# An antibody Fv against an ArsR-family regulator

The binder covers a mostly helical surface of an ArsR-family transcriptional regulator from Methylobacteriaceae, including the N-terminal tail, the first helix and neighbouring helices. All structures and effects on binding described here come from computational prediction, with no laboratory measurement.

Target: MNDDAALSMLVALAQETRLAVLLTLLRHLPDGVSAGRLAEAVGCAPSTLSFHVQHLAGAGLVRSHRQAQSVVYFAVPDTVGGLTTFLTRECCQGRPESCGLPPVGRMTQGQGCS

Starting Fv: VH: EVQLQQSGPELVKPGASVKMSCKASGYFSEHSPMHWVKQKPGQGLEWIGYILAAIDKTKYNEKFKGKATLTSDKSSSTAYMELSSLTSEDSAVYYCARNNVFDYWGQGTLVTVSA VL: DIVMTQSPATLSVTPGDRVSLSCRASQSIYDDLHWYRQKSHESPRLLIKYASKLFSGIPSRFSGSGSGSDFTLSINSVEPEDVGVYYCQNNDKSPYTFGSGTKLEIK

Modelled complex:
């Protein structure tokens, strides 16, 4: 993941509702969350949710799946993992513990919802 | 479904400018970057630059600075590229491609620069 | 600029063959390497992202491997529909340069 990709994702996440949406979806992986339940969880109207999810999807952070009359949303684990790796891979000249990260040989938090 | 619809072919004279469009169908997101790629006939692919509409950010391959100008119109879900001071070296197919991994491509716009 | 060197330039094969296409970057690009196929008169299509991740809808006969500066695209059993030009792309640092391509032909 390059600087330009990371920037587009960070810009998409720089909004309270979108951050809450992504965090909610991450907690449910590998399952998705229906649009109605997600709107309730983050405390917004369905049209407001749809607007914010569209922006997250545009940055590749969220995907959707239509089930009959409803839409189910998922966080995209590879994209979130990629952003985490980007933020940490050059940390402190390859010394992650100097940046408050686990020692080499441990996974960072947010890696690998498979 | 995601589709990128590019404007039709252009036949232009040396020294002129051309402005082409790339419209996303079915959605618009200012957080999805739009990249542009050049392909001369029978040749490989060359990255021109991108636009991220959310913050009006552009980045160009140095080779195309002063040649290409990238803009967007959020209300119409359309990205634009203008090529200026055209020469025969600008004759190519120009693609738009969505996202940072170029997962979807437009059909291309053929530009032919002819005296 | 990061130079992407692809080999061979042309590869002629029989359906069912296993093939490997090579891509080398002039410096480390981590796993920020994508593979595309362009069929005649078509737009490029993403096959493999981040060196080894198969894109949605791409047949499982395609796979990618490598990291750093040396990368390989493999097709474990070539089909006639696989004819086209294969490009690797540096996606680590702009300009996001492409290799010159490998043309795959069926004999």
């Amino acid at each position: 993941m390059n600087d330009d990709a990371a920037l587009s994702m960070l810009v998409a996440l720089a909004q309270e509702t979108r951050l809450a949406v992504l965090l909610t979806l991450l907690r449910h992986l590998p399952d998705g969350v229906s649009a109605g339940r997600l709107a309730e969880a983050v405390g917004c109207a369905p049209s407001t949710l749809s607007f914010h999810v569209q922006h997250l999807a545009g940055a590749g952070l969220v995907r959707s799946h239509r089930q009959a009359q409803s839409v189910v949303y998922f966080a995209v684990p590879d994209t979130v993992g990629g952003l985490t790796t980007f933020l940490t891979r050059e940390c402190c000249q390859g010394r992650p513990e100097s940046c408050g990260l686990p020692p080499v040989g441990r996974m960072t938090q947010g890696q690998g919802c498979s | 479904e995601v589709q990128l619809q590019q404007s039709g072919p252009e036949l232009v004279k040396p020294g002129a400018s051309v402005k082409m469009s790339c419209k996303a169908s079915g959605y618009f997101s200012e957080h999805s970057p739009m990249h542009w790629v050049k392909q001369k006939p029978g040749q490989g692919l060359e990255w021109i630059g991108y636009i991220l509409a959310a913050i009006d950010k552009t980045k160009y391959n140095e080779k195309f600075k002063g040649k290409a100008t990238l803009t967007s119109d959020k209300s119409s879900s359309t990205a634009y590229m203008e090529l200026s001071s055209l020469t025969s070296e600008d004759s190519a197919v120009y693609y738009c491609a969505r996202n940072n991994v170029f997962d979807y491509w437009g059909q291309g716009t053929l530009v032919t620069v002819s005296a | 600029d990061i130079v992407m060197t692809q080999s061979p330039a042309t590869l002629s094969v029989t359906p069912g063959d296993r093939v490997s296409l090579s891509c080398r970057a002039s410096q480390s690009i981590y796993d920020d390497l994508h593979w595309y196929r362009q069929k005649s008169h078509e737009s490029p299509r993403l096959l493999i992202k981040y060196a080894s991740k198969l894109f949605s809808g791409i047949p499982s006969r395609f796979s990618g491997s490598g990291s750093g500066s040396d990368f390989t695209l493999s097709i474990n059993s070539v089909e006639p529909e696989d004819v086209g030009v294969y490009y690797c792309q540096n996606n680590d640092k702009s300009p996001y340069t492409f290799g010159s391509g490998t043309k795959l032909e069926i004999k």

Binder residues are marked VH or VL and numbered sequentially along each chain, not by an antibody scheme; unmarked residues are the target's. Each mutant is built on and compared with the template, the best design up to that point.

## CDR-H1 and the VL edge

The first mutant has tyrosine in place of VH His31 and asparagine in place of VL Asp32. The histidine packs against Val11, Ala12 and His55 and hydrogen-bonds to His55; the aspartate binds Met1 and forms a salt bridge with Arg89. Predicted affinity falls sharply. VH Tyr31 keeps the packing and bonds to Arg18 instead, but the salt bridge disappears and VL Asn91 and VL Tyr96 each loosen their hold on Asn2. These VL losses may be responsible, though the changes are not separated.

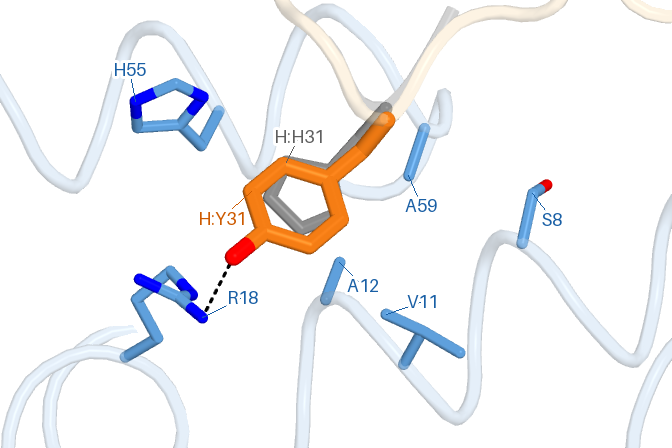
Tyrosine in place of VH His31 near Val11, Ala12, Arg18 and His55, with the old side chain gray, the new one orange and target residues blue. Only one of the repeated predictions is pictured each time, with dashes for its possible hydrogen bonds; the text counts only contacts that most of the models share.

Proline in place of VH Phe28, whose backbone bonds to Gln54, is paired with glutamine in place of VL Asp92, another salt-bridge partner of Arg89. The mutant is predicted to preserve affinity, and the template stays. The proline rests against Gln54 and Gly58, while the glutamine only grazes Asn2 and Arg89. Either the lost polar contacts matter little or the new packing offsets them.

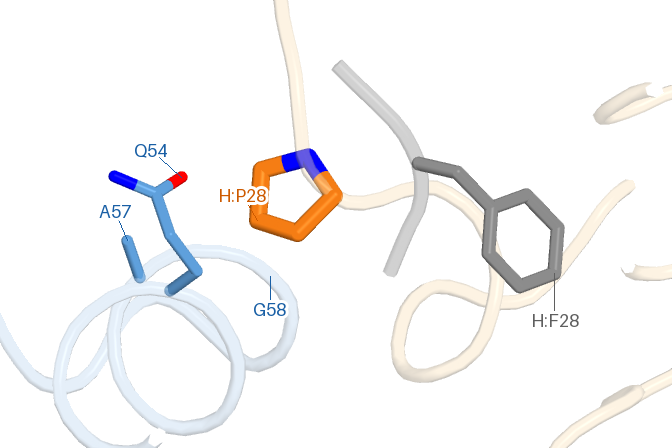
Proline in place of VH Phe28, beside Gln54 and Gly58.

Tyrosine in place of VH His31 is next combined with asparagine in place of VH Glu30; both original residues contact His55. This mutant and the template are expected to bind about equally, and it is not kept. The tyrosine again reaches Arg18. VH Asn30 makes no lasting contact, but VH Ser29 now packs on and bonds to His55, perhaps compensating.

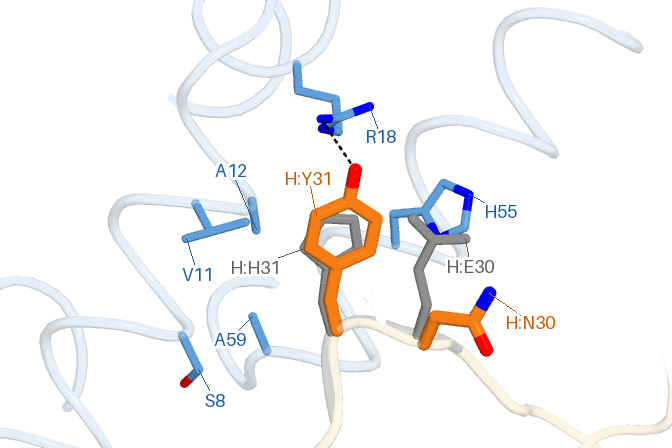
Tyrosine in place of VH His31 and asparagine in place of VH Glu30, near Val11, Ala12, Arg18 and His55.

Another mutant joins tyrosine in place of VH His31 with serine in place of VH Phe28, altering the residues bonded to His55 and Gln54, respectively. The pair stabilizes the modelled complex and enters the template. VH Tyr31 packs against Arg18 as well as bonding to it, and VH Ser28 lies against Gln54 and bonds to His55, although VH Ile55 leaves Leu7. The changes seem complementary: the longer ring reaches Arg18 while the serine supplies the bond the histidine used to make.

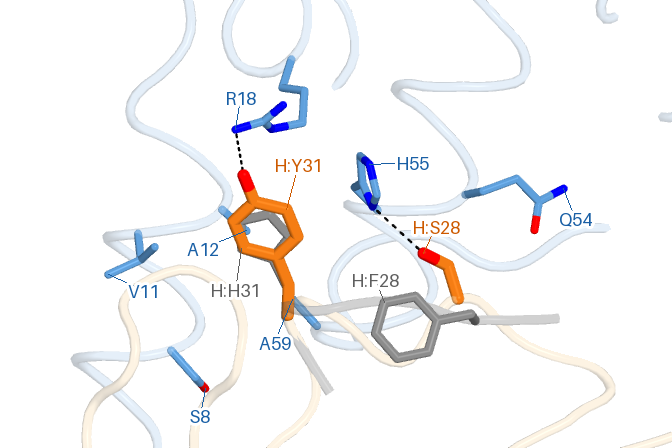
Tyrosine in place of VH His31 and serine in place of VH Phe28, near Arg18, Gln54 and His55.

## Around Arg89 and the target's N-terminus

Arginine in place of VL Tyr30, which packs on Arg89 and bonds to Glu90, accompanies tyrosine in place of VL Asp92, which pairs with Arg89. Predicted affinity increases, and both changes are carried forward. VL Arg30 lies against Arg89 despite their like charges, VL Tyr92 only brushes Asn2, and VL Asp32 also loses its bridge to Arg89. The contacts do not explain the gain, but they suggest that these salt bridges are dispensable.

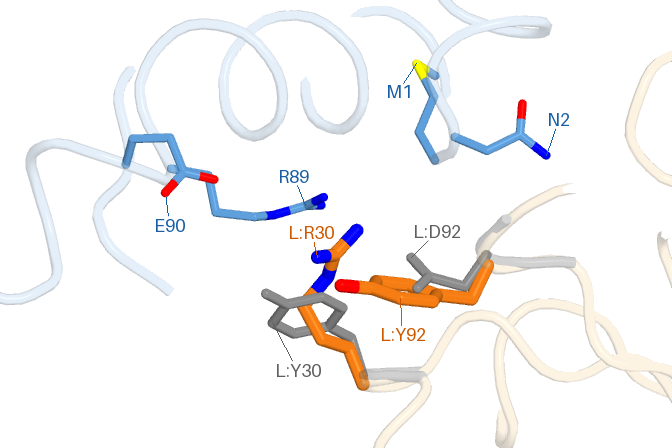
Arginine in place of VL Tyr30 and tyrosine in place of VL Asp92, with Met1, Asn2, Arg89 and Glu90.

The next mutant carries leucine in place of VH Pro33, serine in place of VH Asn99 and glutamate in place of VH Val101. Only the proline has a steady target contact, with Ser8. The combination is predicted to enhance affinity and becomes the template. VH Leu33 spans Asp4 and Ser8, and VH Asn100 gains a hydrogen bond to Asn2. The other new residues remain off the target, so better packing and an indirect adjustment of CDR-H3 are both plausible causes.

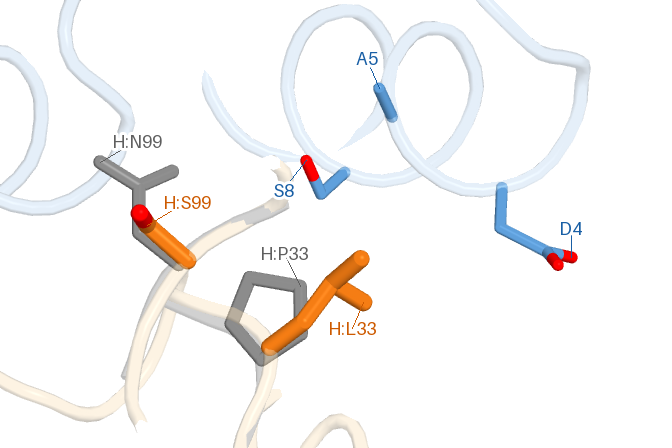
Leucine in place of VH Pro33 and serine in place of VH Asn99, with Asp4, Ala5 and Ser8.

Glycine in place of VH Asn100, glutamine in place of VL Arg30 and glutamate in place of VL Tyr96 are tested together. The asparagine contacts Asn2 and Ala5, the arginine Arg89, and the tyrosine bonds to Asn2 and Asp4. Against the template, this mutant is expected to bind more weakly and is dropped. The glycine and glutamine hardly reach the target, and VL Glu96 puts a negative charge beside Asp4. VL Asp32 regains Arg89, but VL Lys53 loses its salt bridge to Asp78 and VL Asn91 a bond to Asn2. Disruption around Asn2 and Asp4 is the likely cost.

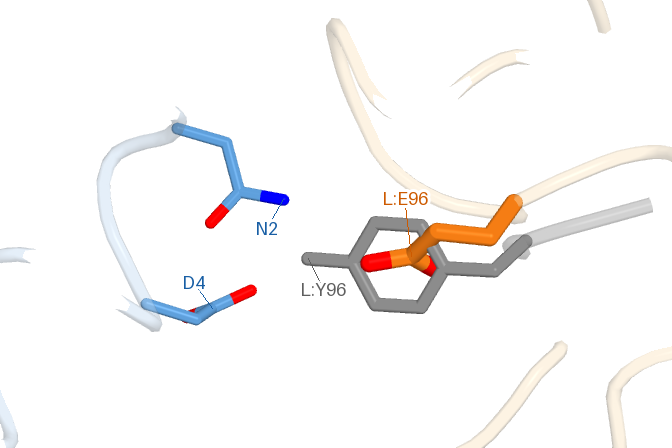
Glutamate in place of VL Tyr96, beside Asn2 and Asp4.

## The first helix and its flanks

Isoleucine in place of both VH Tyr50 and VH Leu52 is combined with arginine in place of VL Tyr50. VH Tyr50 packs on and bonds to Asp4, the leucine touches Ser8, and VL Tyr50 touches Met1. The modelled complex is strongly destabilized, so the template stands. The isoleucines keep the packing, but VH Ile50 cannot hydrogen-bond to Asp4, and VL Arg50 trades Met1 for the backbone of Asp78. These losses apparently outweigh the gains, which include a salt bridge from VL Lys49 to Asp78.

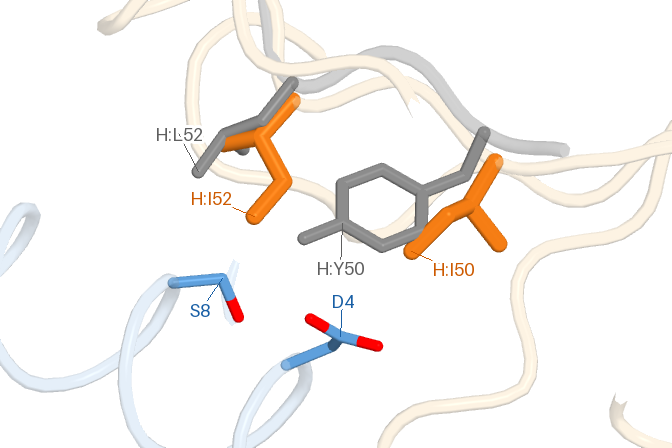
Isoleucine in place of VH Tyr50 and VH Leu52, facing Asp4 and Ser8.

Valine in place of VH Ser28, which contacts Gln54 and His55, comes with phenylalanine in place of VH Asn100, which contacts Asn2 and Ala5. Computed affinity drops steeply, and neither change is retained. The valine makes no steady contact; the phenylalanine packs on Ala5 and Met9 but offers Asn2 no hydrogen bond. Added hydrophobic contact seems a poor exchange for the polar bonds.

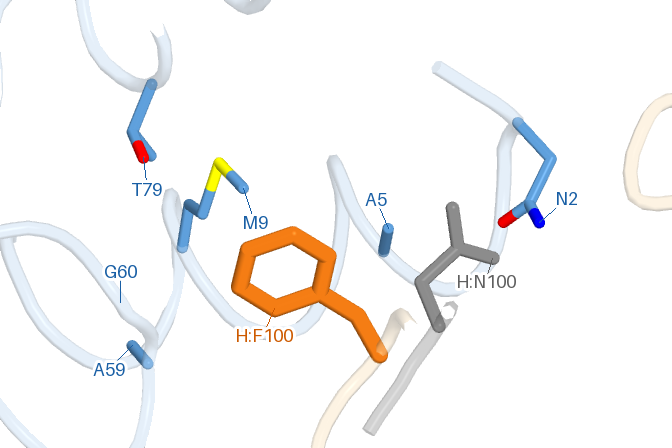
Phenylalanine in place of VH Asn100, near Asn2, Ala5 and Met9.

Histidine in place of VH Tyr31 and tyrosine in place of VL Arg30 restore starting residues where the template engages Arg18 and Arg89. The reversion is predicted to lower affinity and is set aside. VH His31 bonds to His55 again, VH Ser28 loses that bond, and Arg18 is released. VL Tyr30 only skims Arg89 and Glu90, while VL Asp32 recovers its salt bridge. This fits cooperation between VH Ser28 and VH Tyr31, though the VL change may contribute.

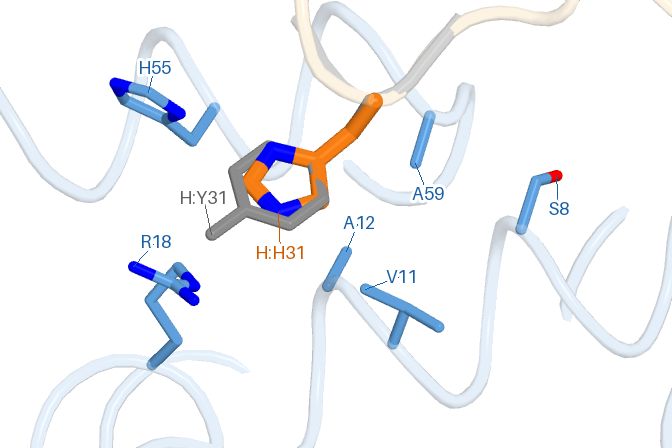
Histidine in place of VH Tyr31, near Val11, Ala12, Arg18 and His55.

A further mutant has isoleucine in place of VH Leu52, glycine in place of VH Ala54 and arginine in place of VL Lys53. The originals respectively pack on Ser8, graze Val11 and form a salt bridge with Asp78. It is expected to bind less tightly than the template, which remains. The isoleucine adds Leu7, the glycine loses touch, and the arginine meets Asp78 without a salt bridge. VH Tyr31 also leaves Arg18 and VH Leu33 leaves Ser8, suggesting that even conservative changes can unsettle their neighbours.

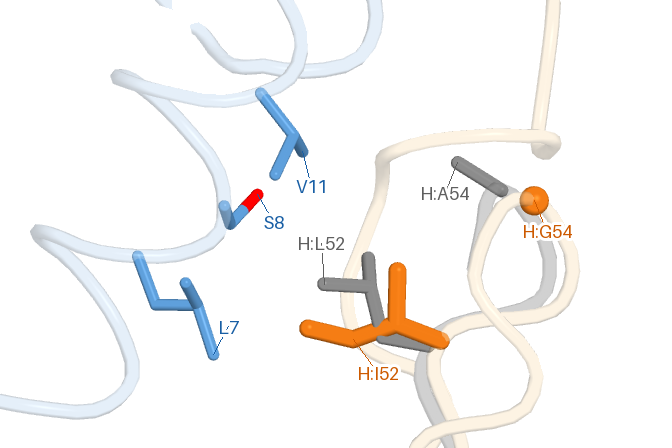
Isoleucine in place of VH Leu52 and glycine in place of VH Ala54, along Leu7, Ser8 and Val11.

## Aromatic side chains and their neighbours

Phenylalanine is put in place of both VL Tyr50, which packs on Met1, and VL Tyr92, which brushes Asn2. The predicted stability of the complex is essentially unchanged, and the template keeps its tyrosines. Both new rings touch the same residues only lightly. Neither hydroxyl was bonded to the target, which probably explains the tolerance.

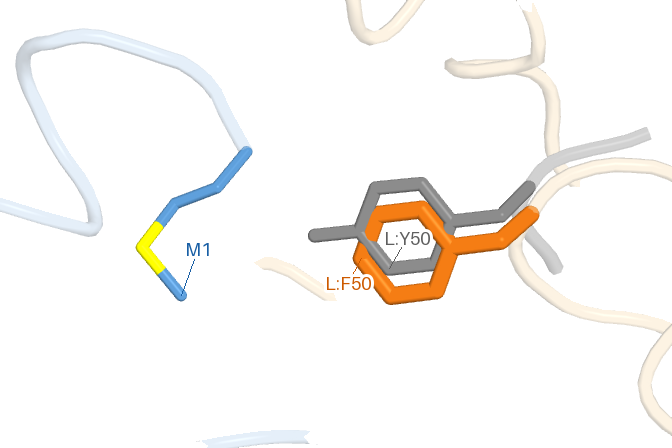
Phenylalanine in place of VL Tyr50, beside Met1.

Serine in place of VH Tyr50 and asparagine in place of VH Leu52 alter the contacts with Asp4 and Ser8. Predicted affinity decreases greatly, and the mutant is discarded. The asparagine bonds to Ser8, but the serine falls short of Asp4. The binder shifts, bringing VH Tyr27 against Ser64, His65 and Arg66 and taking VH Ser28 and VH Glu30 off His55. Both mutants lacking VH Tyr50 fare much worse, suggesting that it is an anchor, although both also replace VH Leu52.

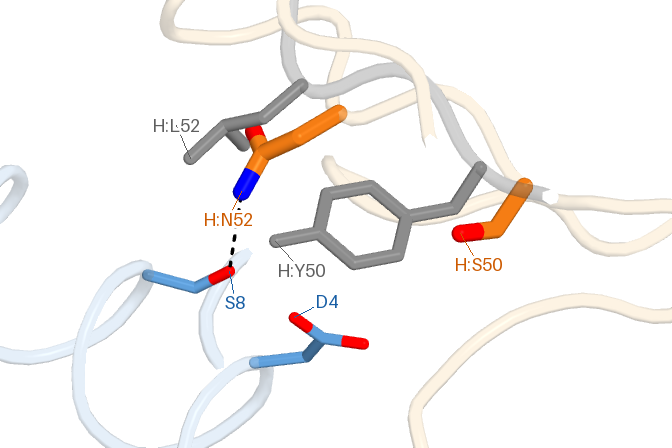
Serine in place of VH Tyr50 and asparagine in place of VH Leu52, with Asp4 and Ser8.

Serine in place of VH Tyr27, leucine in place of VH Tyr31 and tyrosine in place of VL Ser94 follow. VH Tyr31 holds Arg18 and packs on Val11, Ala12 and His55, whereas VH Tyr27 and VL Ser94 only graze Gly58 and Asp4, respectively. The set is predicted to be strongly affinity-lowering and is not adopted. VH Ser27 has no steady contact, and VH Leu31 keeps much of the packing but misses Arg18. VH Ser28 and VH Glu30 lose contacts with His55. A new bond from VL Tyr94 to Asp4 apparently cannot offset the weakened CDR-H1 interface.

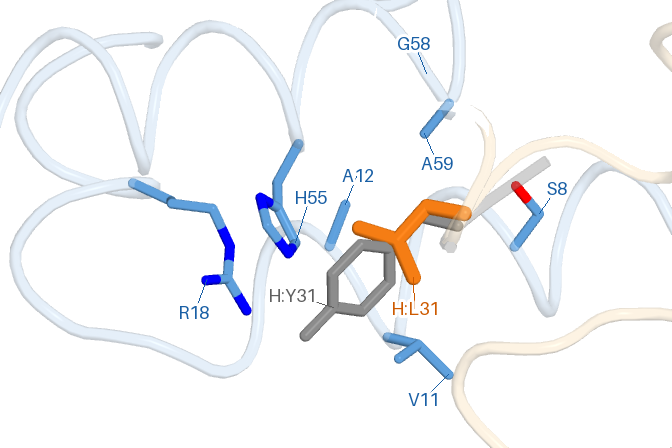
Leucine in place of VH Tyr31, near Val11, Ala12, Arg18 and His55.

Glutamine in place of VH Ser32, which lightly touches Gly58, is paired with phenylalanine in place of VL Tyr50, next to Met1. Modelled binding is weaker than the template's, so the pair is left out. The glutamine packs on Gly58 and the phenylalanine only grazes Met1. Since that phenylalanine is tolerated in an earlier mutant, the bulkier glutamine is the likelier cause, though no clash is evident from the contacts.

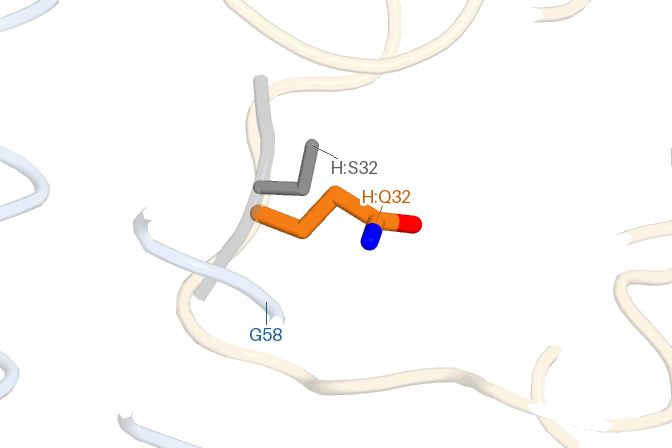
Glutamine in place of VH Ser32, beside Gly58.

## The resulting interface

The best design carries VH Ser28, VH Tyr31, VH Leu33, VH Ser99, VH Glu101, VL Arg30 and VL Tyr92. It is predicted to bind far better than the starting Fv, with a confidently modelled interface.

Final Fv: VH: EVQLQQSGPELVKPGASVKMSCKASGYSSEYSLMHWVKQKPGQGLEWIGYILAAIDKTKYNEKFKGKATLTSDKSSSTAYMELSSLTSEDSAVYYCARSNEFDYWGQGTLVTVSA VL: DIVMTQSPATLSVTPGDRVSLSCRASQSIRDDLHWYRQKSHESPRLLIKYASKLFSGIPSRFSGSGSGSDFTLSINSVEPEDVGVYYCQNNYKSPYTFGSGTKLEIK

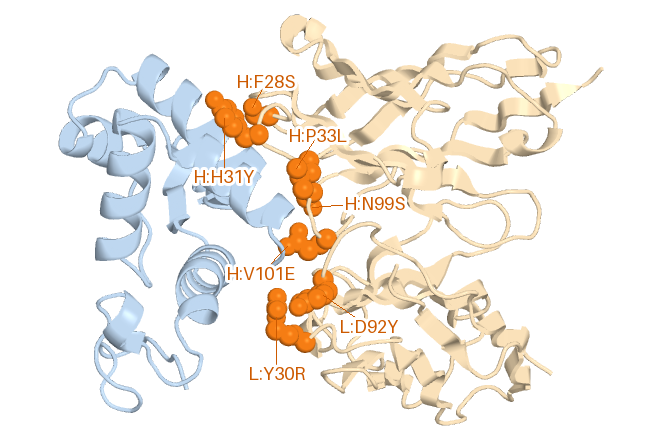
The final complex, with the target pale blue, the binder pale orange and side chains that differ from the start shown as orange spheres.

The predictions favor a polar grip on the target's N-terminus. VH Tyr50, VL Tyr96 and VH Lys59 hold Asp4, while VH Asn100, VL Asn91 and VL Tyr96 bond to Asn2. Beside Met1, they favor keeping VL Asp32 and an aromatic ring at VL position 50. Along the first helix, leucines at VH positions 33 and 52 supply packing. A tyrosine at VH position 31 reaches Arg18, and works best alongside a serine at VH position 28 that bonds to His55. VL Lys53 suits Asp78, whereas salt bridges to Arg89 appear optional.

The predictions disfavor negative charge beside Asp4, hydrophobic replacements for the residues bonded to Asn2, Asp4 or Arg18, and probably a larger side chain at VH position 32. Because every mutant combines changes, these preferences for individual positions remain inferences.